# A nanobody against the chi subunit of DNA polymerase III

The target is the chi subunit of DNA polymerase III, the enzyme that copies the bacterial chromosome, here from an unclassified Rhodobacter.

Target sequence: MGLIMFYQLSHSSTAQTARALLEKSRVAGWQVMVRGTDQPALEALDQALWHGPTDSFLPHGLDTQPHANLQSILLGSGAAPQEYEALMLIDGATFSTSEVARMKRMMILFDGQNEAVLNQARMQWKEVATLGQEAQFWSEASGSWALQQSRPAD

Starting nanobody sequence: QVQLQESGGGLVQAGGSLRLSCAASGRTFDITAMGWFRQAPGKEREFVAAVYTDTGSTYNADSVKGRFTISRDNAKNTVSLQMNSLKPEDTAVYYCAAEARPAGRRRTENYWGQGTQVTVSS

A model of the two together, with the target as the first chain:
Amino acid sequence: MGLIMFYQLSHSSTAQTARALLEKSRVAGWQVMVRGTDQPALEALDQALWHGPTDSFLPHGLDTQPHANLQSILLGSGAAPQEYEALMLIDGATFSTSEVARMKRMMILFDGQNEAVLNQARMQWKEVATLGQEAQFWSEASGSWALQQSRPAD
Amino acid sequence: QVQLQESGGGLVQAGGSLRLSCAASGRTFDITAMGWFRQAPGKEREFVAAVYTDTGSTYNADSVKGRFTISRDNAKNTVSLQMNSLKPEDTAVYYCAAEARPAGRRRTENYWGQGTQVTVSS
Repeated sequence: MGLIMFYQLSHSSTAQTARALLEKSRVAGWQVMVRGTDQPALEALDQALWHGPTDSFLPHGLDTQPHANLQSILLGSGAAPQEYEALMLIDGATFSTSEVARMKRMMILFDGQNEAVLNQARMQWKEVATLGQEAQFWSEASGSWALQQSRPAD
Repeated sequence: QVQLQESGGGLVQAGGSLRLSCAASGRTFDITAMGWFRQAPGKEREFVAAVYTDTGSTYNADSVKGRFTISRDNAKNTVSLQMNSLKPEDTAVYYCAAEARPAGRRRTENYWGQGTQVTVSS
């Protein structure tokens, strides 16, 4: 069973935080799906992930492109293909119980300054706790990323 | 262990074309993706195009869609960038990049070439 990580954004953009986490996920050797809820936002993220530090090459693609299921990093709104070992949720995207059981890592990025989004993230945290999963809650509200809460697996 | 060598840069008039090549050499287990980045004077390096080597799937930056075509020669671990309808704004050093798994390693790493200059005159 895998670790579920919540990232409350305050200062960083979704793209900045996603890029950093995706770079770490590649070091771990995972194929990662990034699931969002808004196609224009996914297309903007696709382009933003190609921009960044000059020493980083982070191949990725939209699930609407040919051969999408072979990408190291897949961006879309649908189900994660079987090969994908990690799932990143952005823009209010949700998860299923079967995905929680299957994934080695889940990463939930949300805008901490949007009250409705923050409330959804809190509900997801309670759902994860009910499922007995190991989880961590991270926030940058203090100026840098800091672990706010952690729970062990049941 | 992977070494990348760019070629094909030069001076060209606006509206013209150039074809860049990048050859990957060295001891590697697998090259999974190759791509092109560019850096104009005083600017940060930016993405141009990429290709997955096993499927041939390609990705292009919006600024070059319809003008630049990335392609791969599977037999030689070589990637090319056909650049058509060149504009002065395309003037930059063009860098080849690869995602590859070195021999004896499980995970992929990034590799970069030294760059080739493209200058588009008006």

Residues are numbered sequentially along each chain, not by an antibody scheme. The site combines helical target residues, including R26, D46 and W50, with loops bearing F57, P59, H67 and Q71. The starting binder surrounds target F57 with CDR and framework side chains, while CDR2 lies against W50 and H67 and CDR3 reaches R26.

All structures and binding effects here are model predictions, not experimental findings. Each mutant is built on, and compared with, the reference, meaning the best design so far. Substitutions are always in the binder.

## CDR3 and the edges of the site

Following T108V, the binder is predicted to hold the target more tightly. The CDR3 threonine donates or accepts a hydrogen bond at target R26, whereas the similarly shaped valine rests against it, and binder N110 gains a hydrogen bond to that arginine. Binder E99 loses its packing there. Valine may suit the arginine's hydrocarbon stem while leaving its polar tip to N110. This mutant becomes the reference.

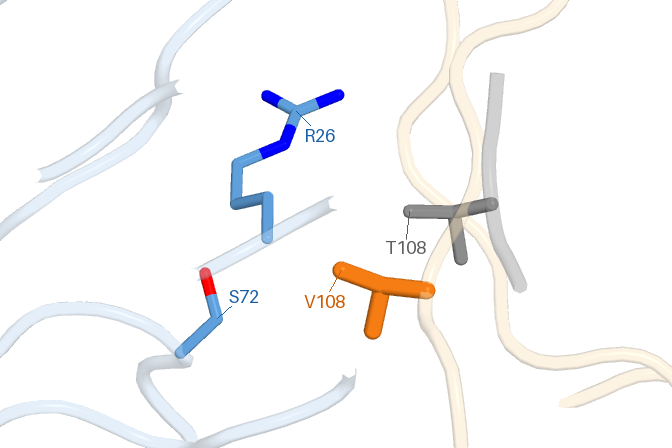
T108V near target R26 and S72, with the old side chain gray, the new one orange and target residues blue. Only one of the repeated predictions is pictured each time, with dashes for its possible hydrogen bonds; the text follows the consensus of the predictions, so the two can differ.

Predicted affinity for the T32I and V108N mutant goes down. In CDR1, either side chain at 32 only grazes the target. N108 gives up the packing against target R26 for a hydrogen bond to S72, and binder R107 loses its bond to the target's V27 backbone. The lost packing is a plausible cause, though the substitutions are not separated.

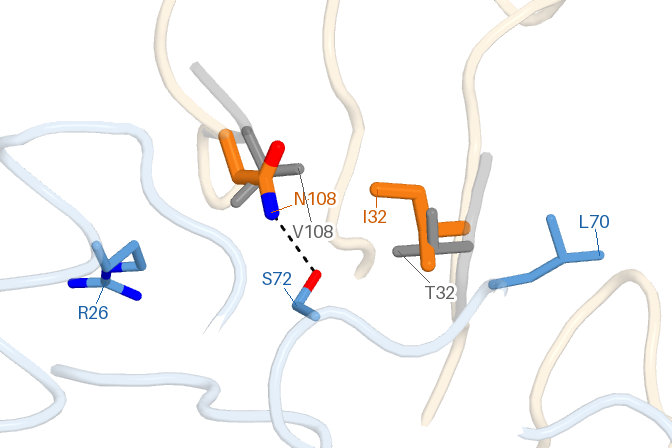
V108N and T32I with target R26, L70 and S72.

Y59R may make the binder less potent than the reference, by prediction. This CDR2 arginine keeps tyrosine's contact with target W50 and adds a salt bridge to D46, while binder R107 loses its bond to the V27 backbone. The local contacts alone do not explain the decline.

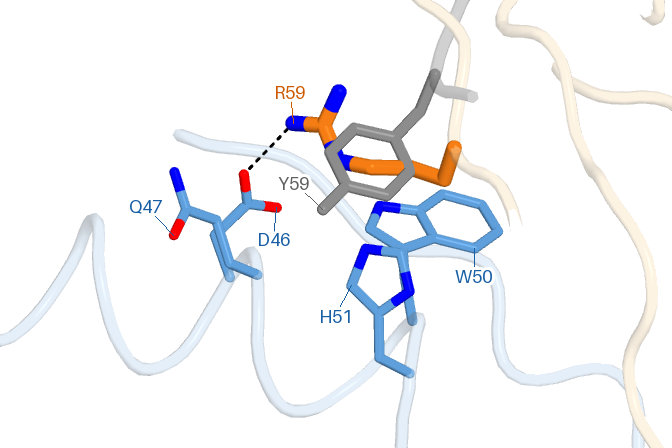
Y59R beside target D46, Q47, W50 and H51.

The R106H mutant underperforms the reference in modelled binding. The CDR3 arginine forms a salt bridge with target E85, which the shorter, mostly neutral histidine only brushes. A hydrogen bond gained between binder Y52 and target Q71 apparently does not compensate.

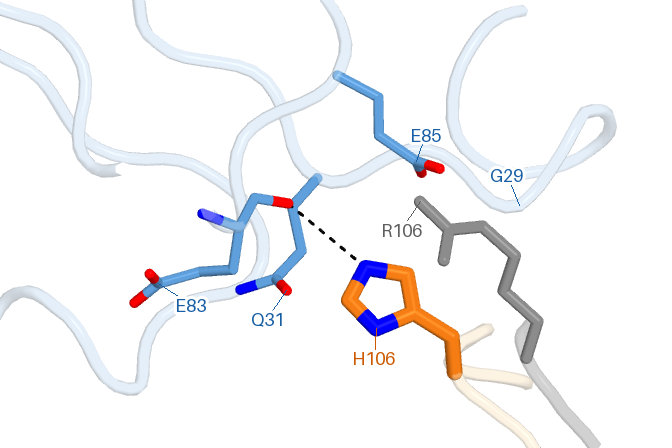
R106H near target E83 and E85.

With N110H introduced, computed affinity falls sharply. This CDR3 asparagine hydrogen-bonds to both target R26 and the F57 backbone. Histidine still touches F57 but makes neither bond, and binder A33 and A50 lose their hold on F57. The larger ring probably unsettles the whole pocket.

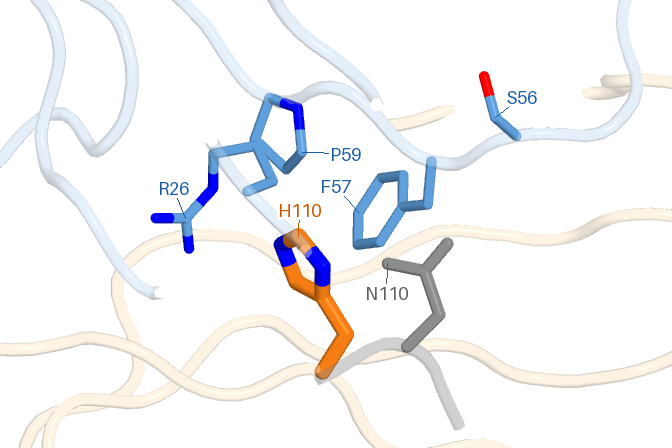
N110H with target R26, S56, F57 and P59.

Under T55S and V108T together, the interaction is predicted to be disfavoured. In CDR2, serine still meets target H67, and in CDR3 threonine still lies against R26, but binder R107 loses its bond to the V27 backbone. Undoing the helpful valine could account for the result, so serine's own effect is unknown. The reference still carries only T108V.

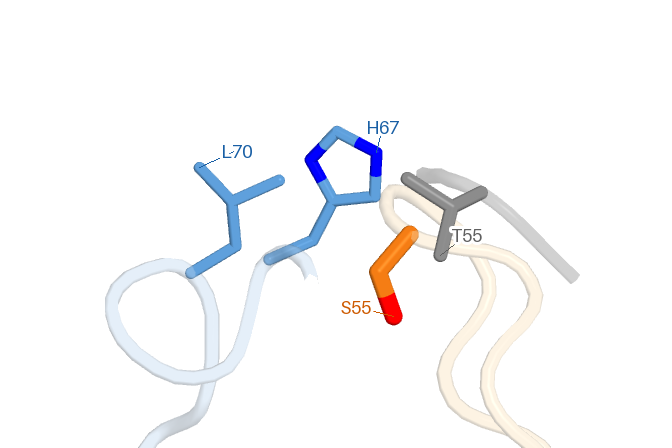
T55S near target H67 and L70, with the old binder laid onto the new pose.

## CDR2 and the surface around target W50 and H60

Following Y52W and E99D, the binder is expected to bind about as tightly as the reference. Y52 hydrogen-bonds to the target's H60 backbone and lies against H60, H67 and Q71. Tryptophan trades that bond for one to Q71, and H67 contact for W50. In CDR3, D99 keeps the salt bridge to target R26 but drops the bond to S72. Gains and losses may cancel, and neither substitution is kept.

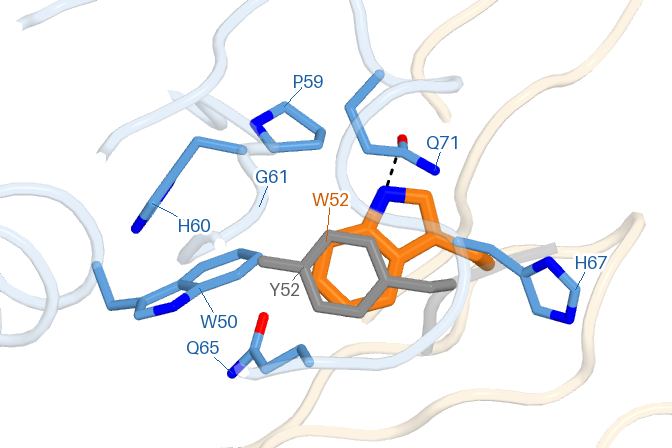
Y52W among target W50, H60, H67 and Q71.

Predicted affinity for the T32I and Y52N mutant drops steeply. I32 makes no lasting contact. N52 hydrogen-bonds to target Q71 but loses all of tyrosine's packing, and binder A50 parts from target F57. Removing the ring is the likelier cause, although I32 may contribute.

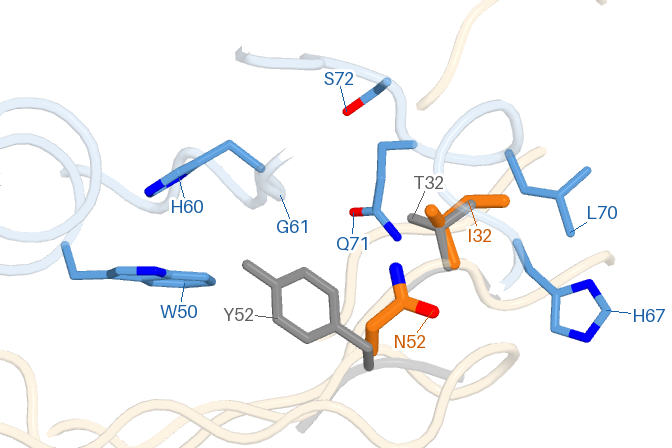
Y52N and T32I with target H60, H67, L70 and Q71.

Y59T with R101F may leave the binder far less potent than the reference, as modelled. T59 still touches target W50, and in CDR3, F101 settles against target Q31, which arginine only skims. Binder R107 loses its packing with target V27. Threonine presumably covers less of the tryptophan, but these contacts do not reveal which substitution is responsible.

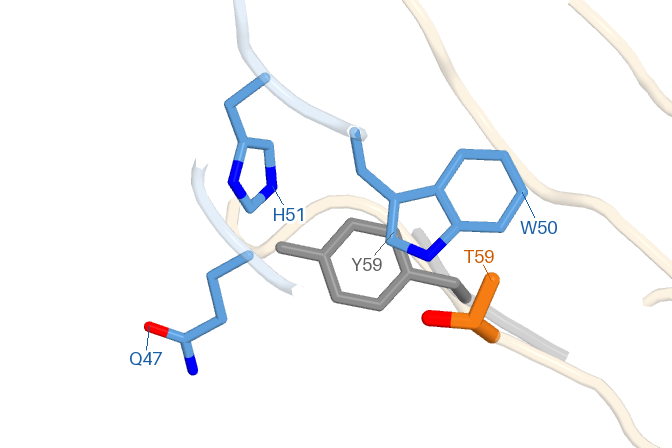
Y59T beside target Q47, W50 and H51.

The A50L mutant falls far short of the reference in predicted binding. This CDR2 alanine fits against both target W50 and F57, and with leucine the complex cannot be placed reliably. There is probably no room for a larger side chain beside these rings.

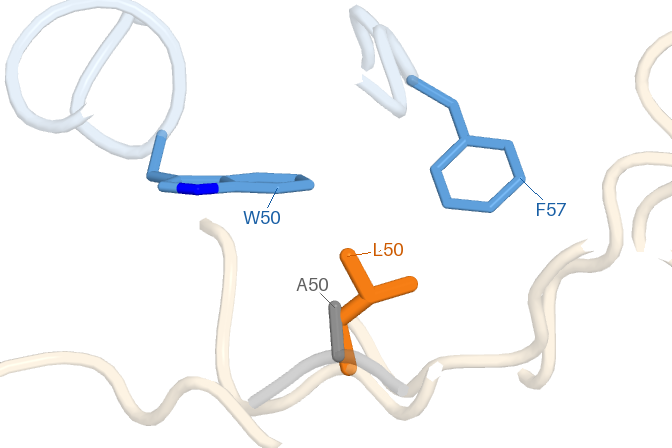
A50L with target W50 and F57.

With Y52H introduced, computed affinity holds roughly steady. Histidine keeps the bond to the target's H60 backbone, adds one to Q71 and lies against P59, H60 and Q71, while binder N110 loses its bond to target R26. A smaller ring seems adequate here, but the reference is unchanged.

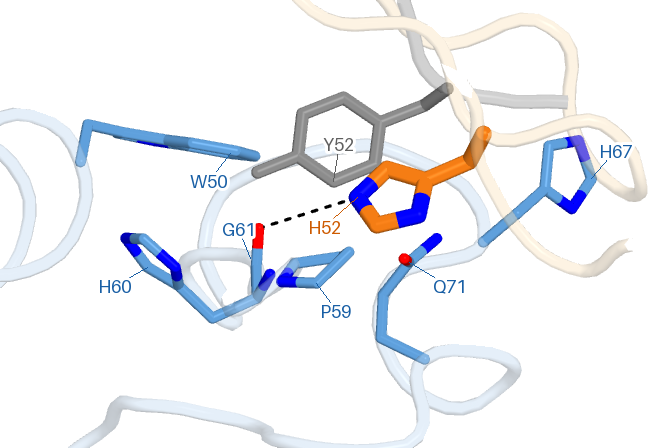
Y52H among target P59, H60, H67 and Q71.

Under Y52F and S57T together, the interaction is predicted to be favoured. Phenylalanine lacks the hydroxyl that bonds to the target's H60 backbone, and nestles against W50, P59 and H60. Nearby in CDR2, T57 lightly meets target Q65 and P66, where serine has no stable contact. Ring packing appears to matter more than the hydrogen bond, though neither substitution can take sole credit. Both join the reference.

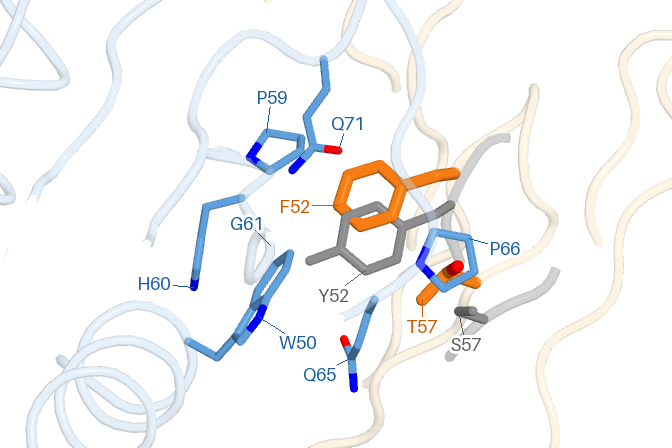
Y52F and S57T with target W50, P59, H60, Q65 and P66.

## The pocket for target F57 and the CDR2 rim

Following G35S, the binder is predicted to bind far less tightly. This CDR1 glycine sits just within reach of target F57, and serine yields no trustworthy arrangement of the complex. Having no side chain may be what leaves space for the target's ring.

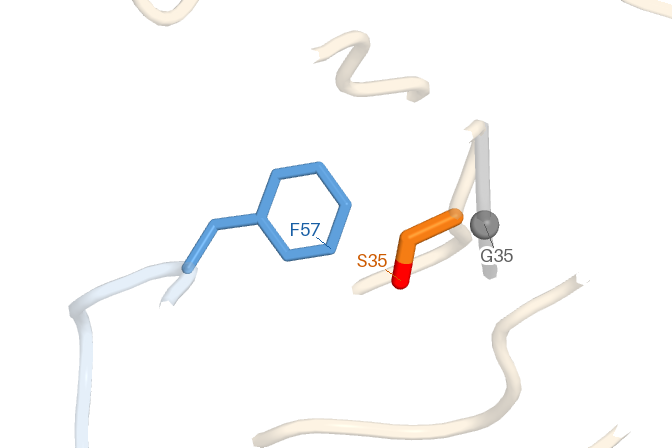
G35S next to target F57.

Predicted affinity for the D54G mutant goes down markedly. The CDR2 aspartate leans on target A68, while glycine makes no persistent contact, and binder W112 picks up target D55. So small a lost contact hardly explains the drop; glycine may also loosen the loop.

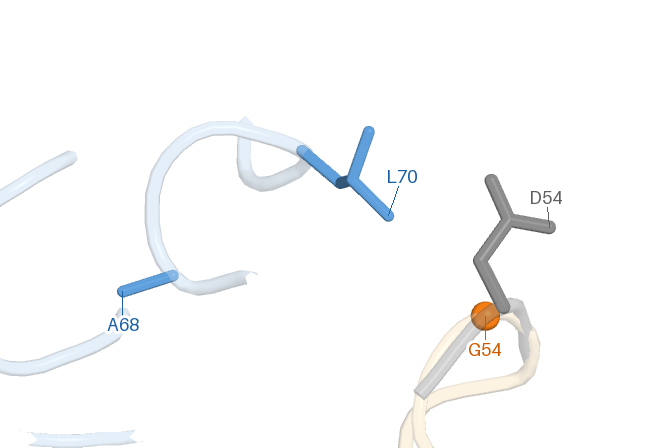
D54G near target A68 and L70.

Y59R, now alongside F52 and T57, may make the binder more potent than the reference, by prediction. Arginine again stays against target W50 and forms a salt bridge with D46, this time with no contact lost elsewhere. The reversal from the earlier Y59R mutant suggests that its value depends on the rest of CDR2. It is carried forward.

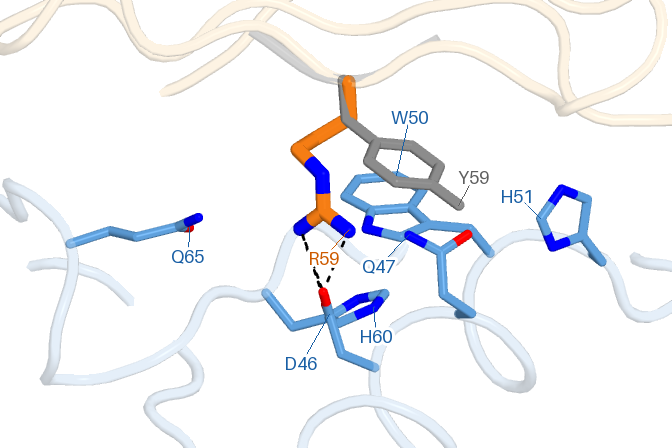
Y59R with target D46, W50, H51 and H60.

The T55D mutant underperforms the reference in modelled binding. Threonine fits against target P66 and H67, whereas aspartate only glances off H67 and L70. Binder D54, D62 and R101 lose their contacts with target A68, H51 and L70, respectively, although binder E99 gains a salt bridge to R26. A second negative charge beside D54 may displace the loop.

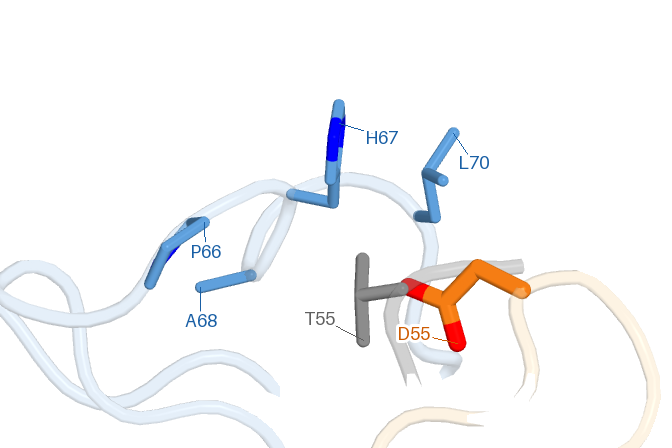
T55D near target P66, H67, A68 and L70.

## What this target wants from a binder

The best design carries Y52F, S57T, Y59R and T108V. Its interface is confidently modelled, and its predicted binding is far better than the starting nanobody's.

Final sequence: QVQLQESGGGLVQAGGSLRLSCAASGRTFDITAMGWFRQAPGKEREFVAAVFTDTGTTRNADSVKGRFTISRDNAKNTVSLQMNSLKPEDTAVYYCAAEARPAGRRRVENYWGQGTQVTVSS

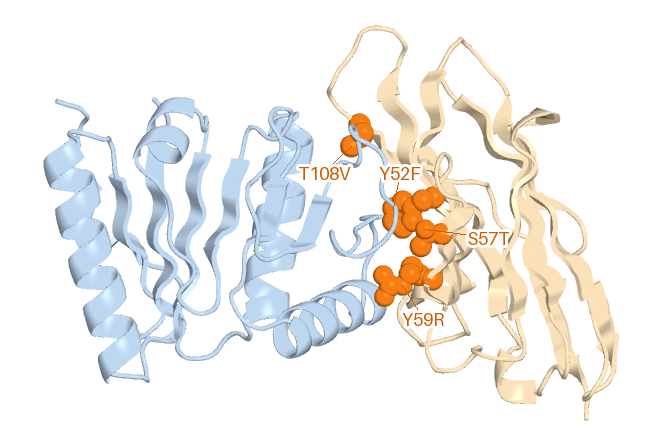
The final complex, with the target pale blue, the binder pale orange and side chains that differ from the start as orange spheres.

The predictions favour a close-fitting pocket for target F57, lined by binder A33, F37, A50, A97, E99, N110 and W112. They favour keeping G35 and A50 small, and asparagine at 110 to bond with target R26 and the F57 backbone.

In CDR2, they favour an aromatic ring at 52 against target P59 and H60, best as phenylalanine paired with T57, along with aspartate at 54 and threonine at 55. Arginine at 59, reaching target W50 and D46, helps only in the background containing F52 and T57. In CDR3, they favour valine at 108 against target R26 and arginine at 106 opposite E85.

The changes to avoid are added bulk around target F57, glycine at binder position 54, negative charge at 55 and, probably, loss of the ring at 52.